# Side-chain replacements in a nanobody against an anticodon-binding domain protein

The target was an aminoacyl-tRNA synthetase class I anticodon-binding domain-containing protein.

Target sequence: MVPLVQERIKTLADVIALVDFFFQEDISYEPEMLIGKKMTAAESLEALRRAYETVAELPSFDEGTLETALRNLAEELGLKAGQLFGIIRVAITGKKVAPPLFGTMANLGRERTLARMEKALKLLEQLAK

Starting nanobody, numbered sequentially along the chain: QVQLVESGGGLVQAGGSLRLSCAASGRTSDIYATGWFRQAPGKEREFVAAIFAFGDRTYYADSVKGRFTISRDNAKNTVYLQMNSLKPEDTAVYYCAADENGENPEDLEENADYWGQGTQVTVSS

Predicted structure:
Amino acid sequence: MVPLVQERIKTLADVIALVDFFFQEDISYEPEMLIGKKMTAAESLEALRRAYETVAELPSFDEGTLETALRNLAEELGLKAGQLFGIIRVAITGKKVAPPLFGTMANLGRERTLARMEKALKLLEQLAK
Amino acid sequence: QVQLVESGGGLVQAGGSLRLSCAASGRTSDIYATGWFRQAPGKEREFVAAIFAFGDRTYYADSVKGRFTISRDNAKNTVYLQMNSLKPEDTAVYYCAADENGENPEDLEENADYWGQGTQVTVSS
Repeated sequence: MVPLVQERIKTLADVIALVDFFFQEDISYEPEMLIGKKMTAAESLEALRRAYETVAELPSFDEGTLETALRNLAEELGLKAGQLFGIIRVAITGKKVAPPLFGTMANLGRERTLARMEKALKLLEQLAK
Repeated sequence: QVQLVESGGGLVQAGGSLRLSCAASGRTSDIYATGWFRQAPGKEREFVAAIFAFGDRTYYADSVKGRFTISRDNAKNTVYLQMNSLKPEDTAVYYCAADENGENPEDLEENADYWGQGTQVTVSS
């Protein structure tokens, strides 16, 4: 039983570390993390720019609306969903492993989500030069 | 990058149990989801179960709910599929797949970065 309790405590600490971005005013991460899987910095920048525009214009900021819009965008861009979602996840959390993306965005809220995406766009612009 | 090796398959009588293992090696820290798929002769590959890194979220196909359990041992970089109450319909090659970025089992199937070679499970009546 002790090992199971220790395992649970370790797992809880891991979860807390993975959600600390939610309480931070600013997040920090290596800019190269924003480059999508099998993508260039330039391709990642365009994908994130399109995502920013999509998110900014959504009629509502809930999990379902976010998921539908961003899945449609990935298809339009010819990207695998995971390529687009990975870029956004890093932009808003600074992490590659984080809570489910669309619920995270909805809980973070439109203003904070867009602010973090805007900072990520600036970082990607520098990498793409 | 990442290699996945399945093991634990074999021949078992209906009602029996097997435990499949999917051992990951290489750059495993970036794996966000691991799942099991199966393909019977003449049929399309189908989703069985998946486990996601955050919160150990699990998903199961309706056909295996209550009988199969997916779990993860992070110390061994291994994902397990405990298969109980096996039926002849469970006979298939079982494949392990892993993905770095997906959000659901459909993403895993369509976008998995890594696949194992498969392990045969045969359930006799």

All structures and binding effects described here were computed, and none was measured.

## 1. Arg57 in CDR2

The first mutant had valine in place of the nanobody's Arg57, which lay against target Pro100. Predicted affinity was essentially unchanged, and the starting design remained the parent sequence. Valine made no lasting contact with the target, suggesting that the proline contact was dispensable here.

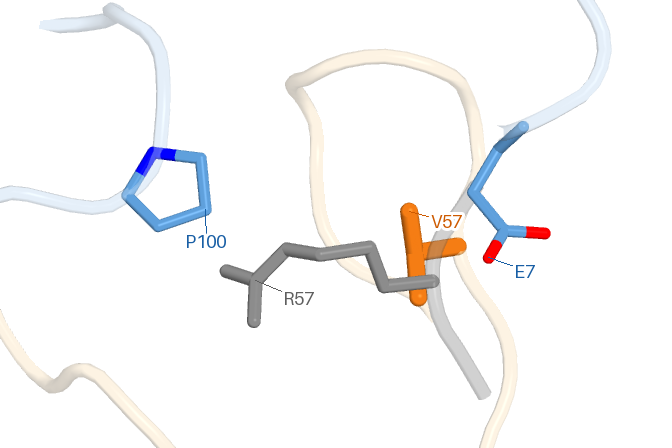
Valine in place of Arg57 near target Glu7 and Pro100, with the old side chain gray, the new one orange and target residues blue. Here and below, any dashes link polar atoms that lie close in one sampled model; a bond that most other predictions lack is treated as absent in the text.

## 2. Tyr32 in CDR1 and Asp107 in CDR3

Arginine went in place of both Tyr32 and Asp107. The tyrosine had rested on target Arg89 and Val97 and hydrogen-bonded to the Ala98 backbone, while the aspartate formed a salt bridge with target Arg71. Computed binding went down sharply, and both replacements were dropped. No reliable binding arrangement emerged. Each put positive charge near a target arginine, so either could have caused repulsion.

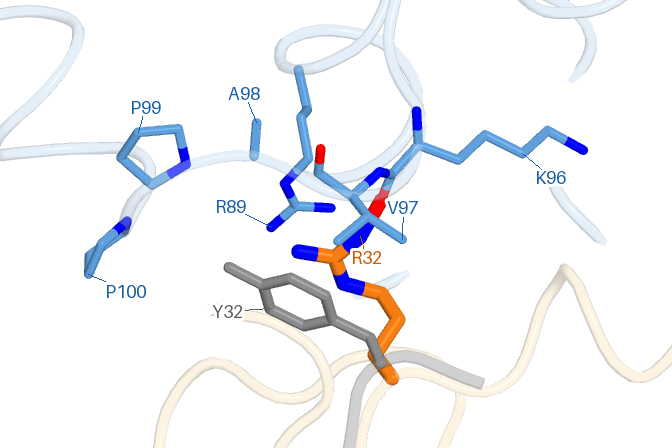
Arginine in place of Tyr32, with target Arg89 and Lys96 through Pro100.

## 3. Asn104 and Glu110 in CDR3

This mutant combined threonine in place of Asn104, which grazed target Glu67 and Arg71, with arginine in place of Glu110, which grazed target Lys80. Predicted affinity was higher, and the mutant became the parent sequence. Thr104 only brushed Arg71 and Arg110 had no steady partner, but the nanobody's Asn101 gained a hydrogen bond to target Arg89. The loop may have settled more favorably, though neither replacement could be credited alone.

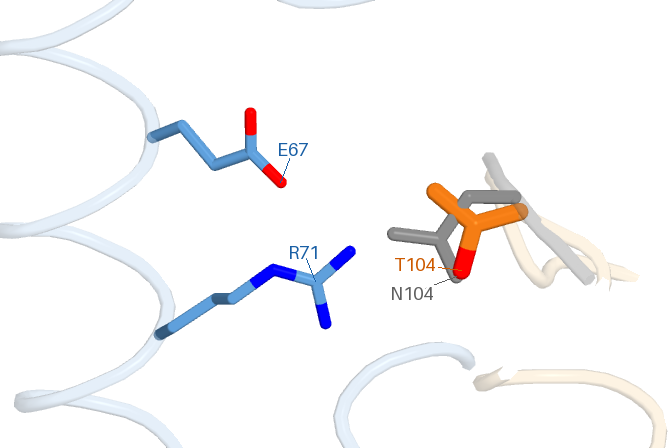
Threonine in place of Asn104, with target Glu67 and Arg71.

## 4. Tyr32 in CDR1 and Asp56 in CDR2

Valine in place of Tyr32, the residue bonded to the target's Ala98 backbone, accompanied tyrosine in place of Asp56, whose backbone hydrogen-bonded to target Arg8. Computed binding went down, so the parent sequence stood. Val32 retained only target Val97, and Tyr56 found no stable contact. The nanobody's Asp30 gained packing against target Lys96, but its Ala53 and Arg57 lost their contacts with Val97 and Pro100. Either missing hydrogen bond might explain the decline.

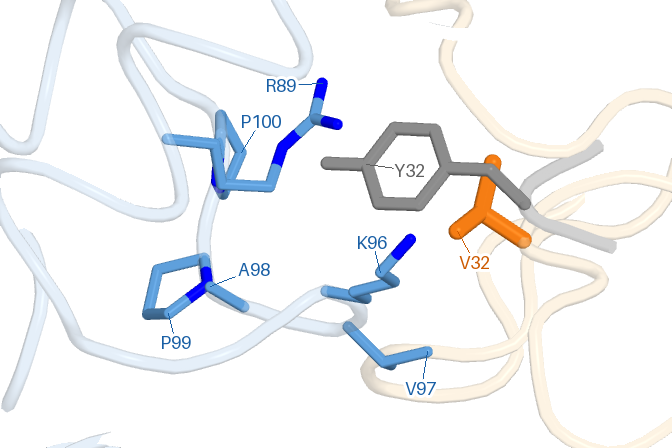
Valine in place of Tyr32, with target Arg89 and Lys96 through Pro100.

## 5. Ser29 in CDR1 and Asp56 in CDR2

Phenylalanine went in place of Ser29, which had no regular partner, and glycine in place of Asp56, the neighbor of target Arg8. The pair gave lower predicted affinity and was set aside. Phe29 just reached target Val97, while Gly56 lost the bond to Arg8. Both mutants lacking Asp56 had now lost that bond, hinting that aspartate positioned the backbone, although each carried a second replacement.

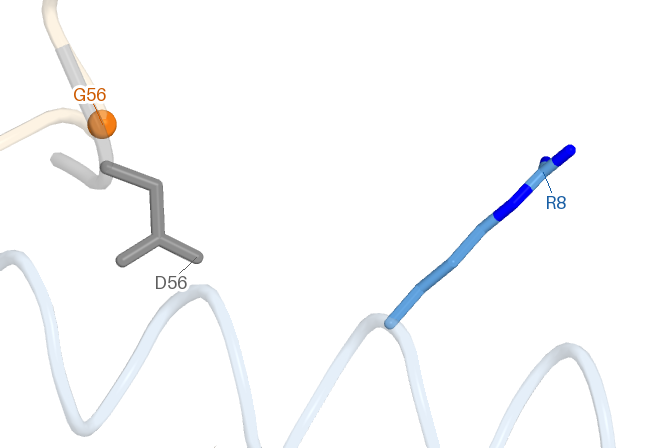
Glycine in place of Asp56, with target Arg8.

## 6. Thr104 and Tyr114 in CDR3

Proline in place of Thr104, which lightly touched target Arg71, was paired with arginine in place of Tyr114, which hydrogen-bonded to target Lys37. Computed binding went far down, and neither was kept. The complex could not be modelled with confidence. Proline may have distorted the loop, or arginine may have repelled the lysine.

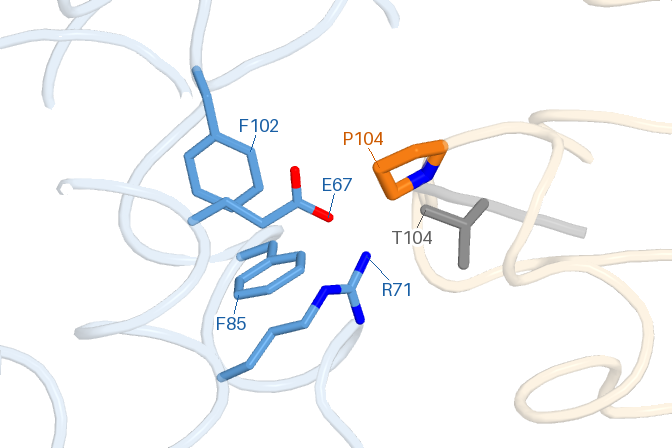
Proline in place of Thr104, with target Glu67, Arg71, Phe85 and Phe102.

## 7. Asn111 in CDR3

Aspartate was put in place of Asn111, which sat against target Lys80. Computed binding went up, making this mutant the parent sequence. Asp111 kept the contact, and the nanobody's Arg110 now lay near the like-charged target Arg71. Negative charge beside the lysine plausibly helped, although no salt bridge was seen.

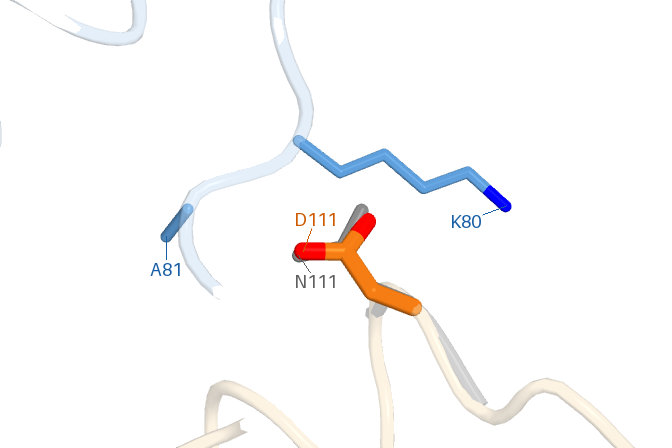
Aspartate in place of Asn111, with target Lys80 and Ala81.

## 8. Arg57 in CDR2

The next mutant carried leucine in place of Arg57, beside target Pro100. Its predicted affinity was lower, and arginine stayed. Leucine made only glancing contact with the proline. Since valine had earlier lost that contact without penalty, the contacts did not explain this result.

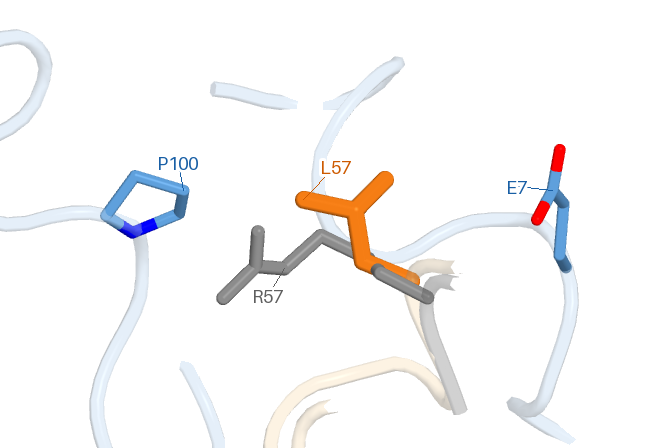
Leucine in place of Arg57, with target Glu7 and Pro100.

## 9. Ala53 in CDR2

Serine in place of Ala53 added a hydroxyl where the nanobody met target Val97. Computed binding held about level, and the parent sequence was retained. Serine touched the valine only faintly, and its hydroxyl apparently gained nothing from this nonpolar neighbor.

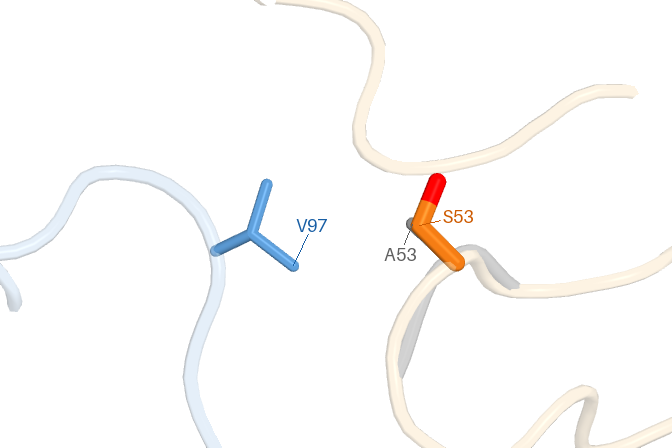
Serine in place of Ala53, with target Val97.

## 10. Glu103 in CDR3

Tyrosine went in place of Glu103. The glutamate nestled against target Phe85, Pro100 and Leu101, formed a salt bridge with Arg89 and hydrogen-bonded to the Leu101 backbone. Predicted affinity was much lower, and the mutant was discarded. No dependable docking was found. An aromatic ring might have suited the nonpolar surroundings, but it probably could not replace the carboxylate's polar bonds.

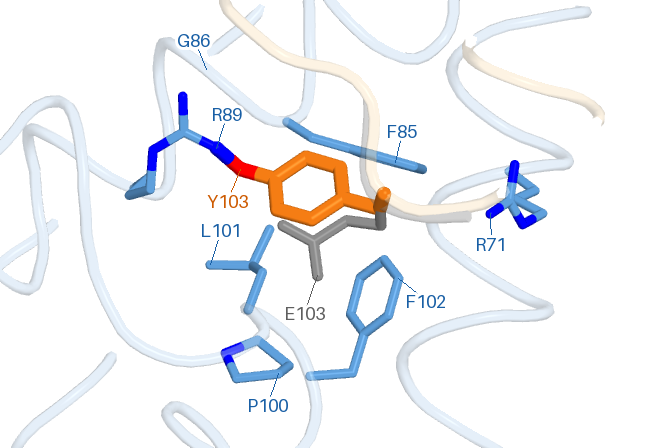
Tyrosine in place of Glu103, with target Arg71, Phe85, Arg89, Pro100 and Leu101.

## 11. Glu103 in CDR3

Tryptophan in place of Glu103 offered a larger ring to the same site between target Phe85, Arg89 and Leu101. Computed binding went down steeply, leaving the parent sequence unchanged. The nanobody's placement was again uncertain. Tryptophan can neither form the salt bridge nor accept a backbone hydrogen bond as glutamate does, which likely mattered.

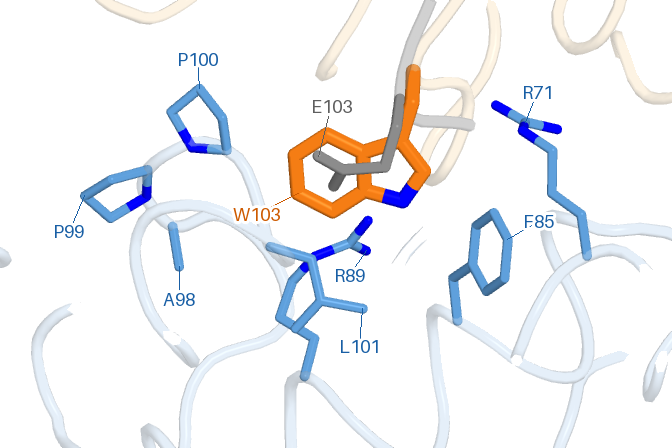
Tryptophan in place of Glu103, with target Phe85, Arg89, Pro100 and Leu101.

## 12. Asp111 in CDR3

Here serine stood in place of Asp111, which leaned on target Lys80. Predicted affinity was lower, so aspartate was kept. Serine still contacted the lysine, while the nanobody's Arg110 no longer lay close to target Arg71. With both neutral residues, asparagine and serine, trailing aspartate, charge seemed the likely advantage.

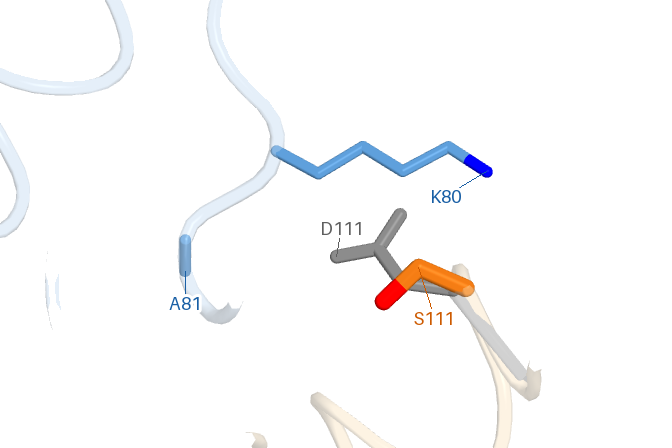
Serine in place of Asp111, with target Lys80 and Ala81.

## 13. Arg110 in CDR3

Glutamate in place of Arg110 restored the starting residue and removed a positive charge near target Arg71. Computed binding went down, and the reversion was not adopted. Glu110 merely skimmed target Lys80. Arginine was thus preferred in this background despite its like-charged neighbor, a result the interface contacts left unexplained.

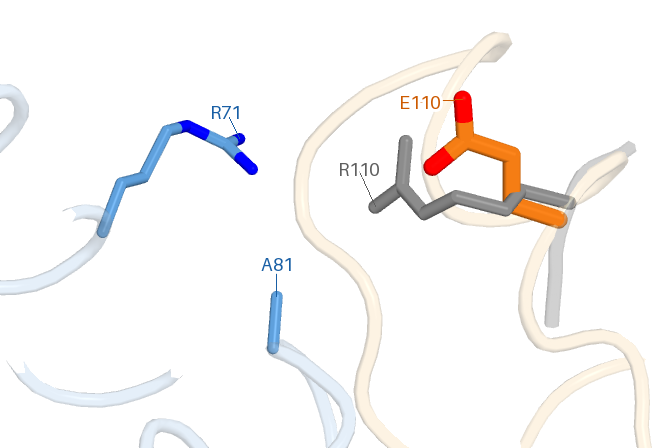
Glutamate in place of Arg110, with target Arg71 and Ala81.

## 14. Tyr32 in CDR1

Glutamine was tried in place of Tyr32, which contacted target Arg89 and Val97 and bonded to the Ala98 backbone. Predicted affinity was higher, and this mutant took over as the parent sequence. Gln32 gave up the ring's packing but preserved the hydrogen bond, and the nanobody's Asp30 gained packing against target Lys96. The bond therefore seemed more important than aromatic bulk, consistent with the earlier valine mutant, which lacked it.

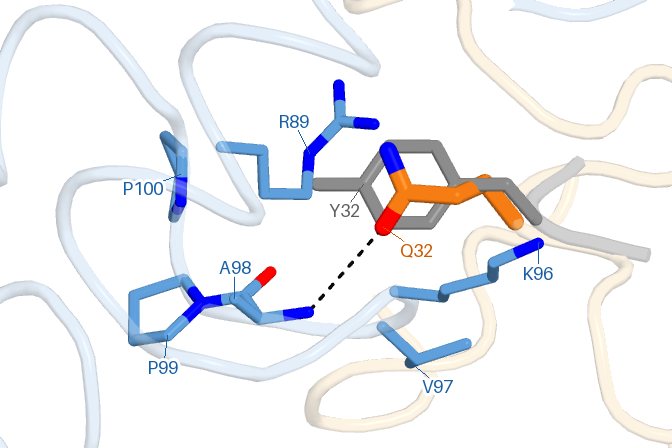
Glutamine in place of Tyr32, with target Arg89 and Lys96 through Pro100.

## 15. Glu103 in CDR3

Serine in place of Glu103 put a small polar residue at the site linking target Arg89 and Leu101. Computed binding went down drastically, and glutamate remained. No credible complex was obtained. Because small and large substitutes fared alike, crowding alone was an unlikely explanation, and glutamate's charge and reach appeared to be required.

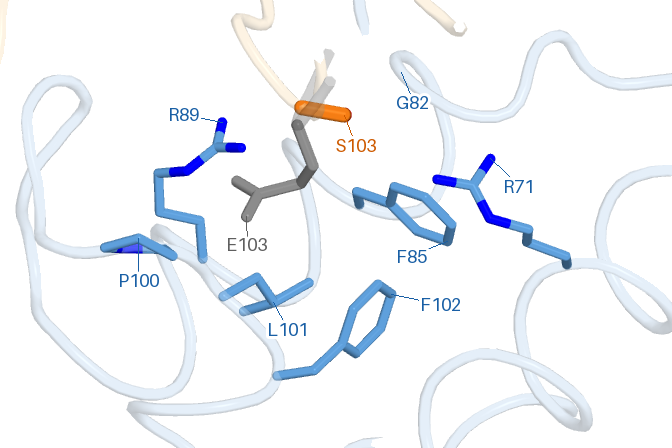
Serine in place of Glu103, with target Phe85, Arg89, Pro100 and Leu101.

## 16. Gly55 and Arg57 in CDR2

This mutant had lysine in place of Gly55, which brushed target Arg8, and methionine in place of Arg57, which lay on target Pro100. Predicted affinity was lower, and the pair was rejected. Met57 kept the proline contact and the nanobody's Phe54 gained one, while Lys55 had no persistent partner. Positive charge near Arg8 or lost glycine flexibility may have hurt, but methionine could not be excluded as the cause.

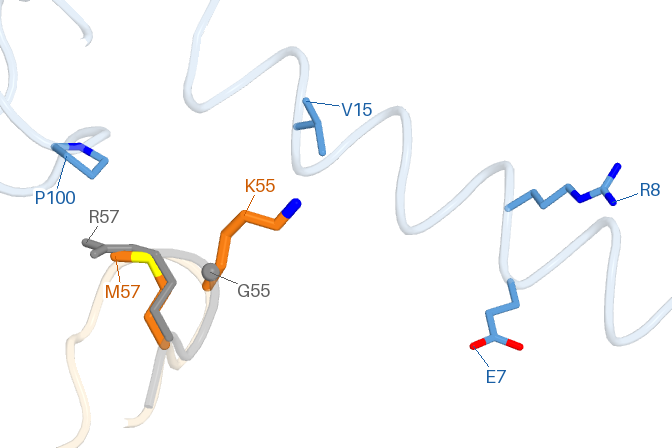
Methionine in place of Arg57 and lysine in place of Gly55, with target Glu7, Arg8, Val15 and Pro100.

## What the predictions favor for this target

Mutant 14 was the best overall, carrying Gln32, Thr104, Arg110 and Asp111. Its predicted affinity was much higher than the starting design's, and its interface was modelled with moderate confidence.

Final sequence: QVQLVESGGGLVQAGGSLRLSCAASGRTSDIQATGWFRQAPGKEREFVAAIFAFGDRTYYADSVKGRFTISRDNAKNTVYLQMNSLKPEDTAVYYCAADENGETPEDLERDADYWGQGTQVTVSS

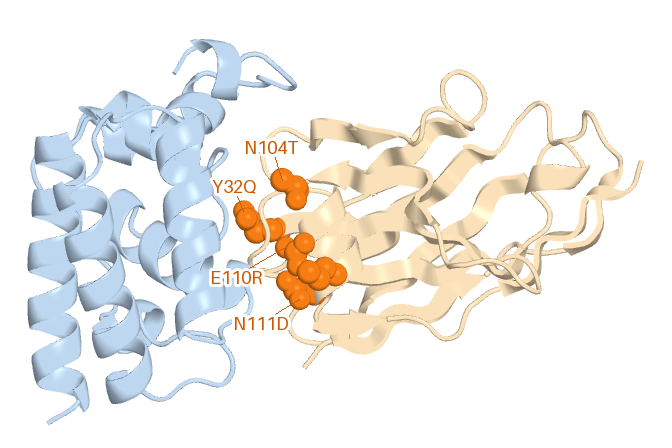
The final complex, with the target pale blue, the nanobody pale orange and side chains that differ from the start as orange spheres.

The predictions favored acidic side chains facing the target's basic residues. Foremost was the nanobody's Glu103, engaging target Arg89 and the Leu101 backbone, followed by Asp111 beside target Lys80. Glu100 and Asp107 formed salt bridges with target Lys37 and Arg71, though neither was tested alone.

At nanobody position 32, the preference was for a neutral side chain able to bond to the target's Ala98 backbone, with glutamine ahead of tyrosine. The nanobody's Phe54, never varied, supplied nonpolar contact with target Leu18, Ala98 and Pro99. Nonpolar replacements at position 57 brought no predicted gain.

The clearest thing to avoid was replacing Glu103. Paired mutants also cautioned against losing Asp56, putting proline at 104, or putting arginine at 32, 107 or 114. Positive charge was not uniformly unfavorable, however, since arginine at 110 gave higher predicted affinity than glutamate.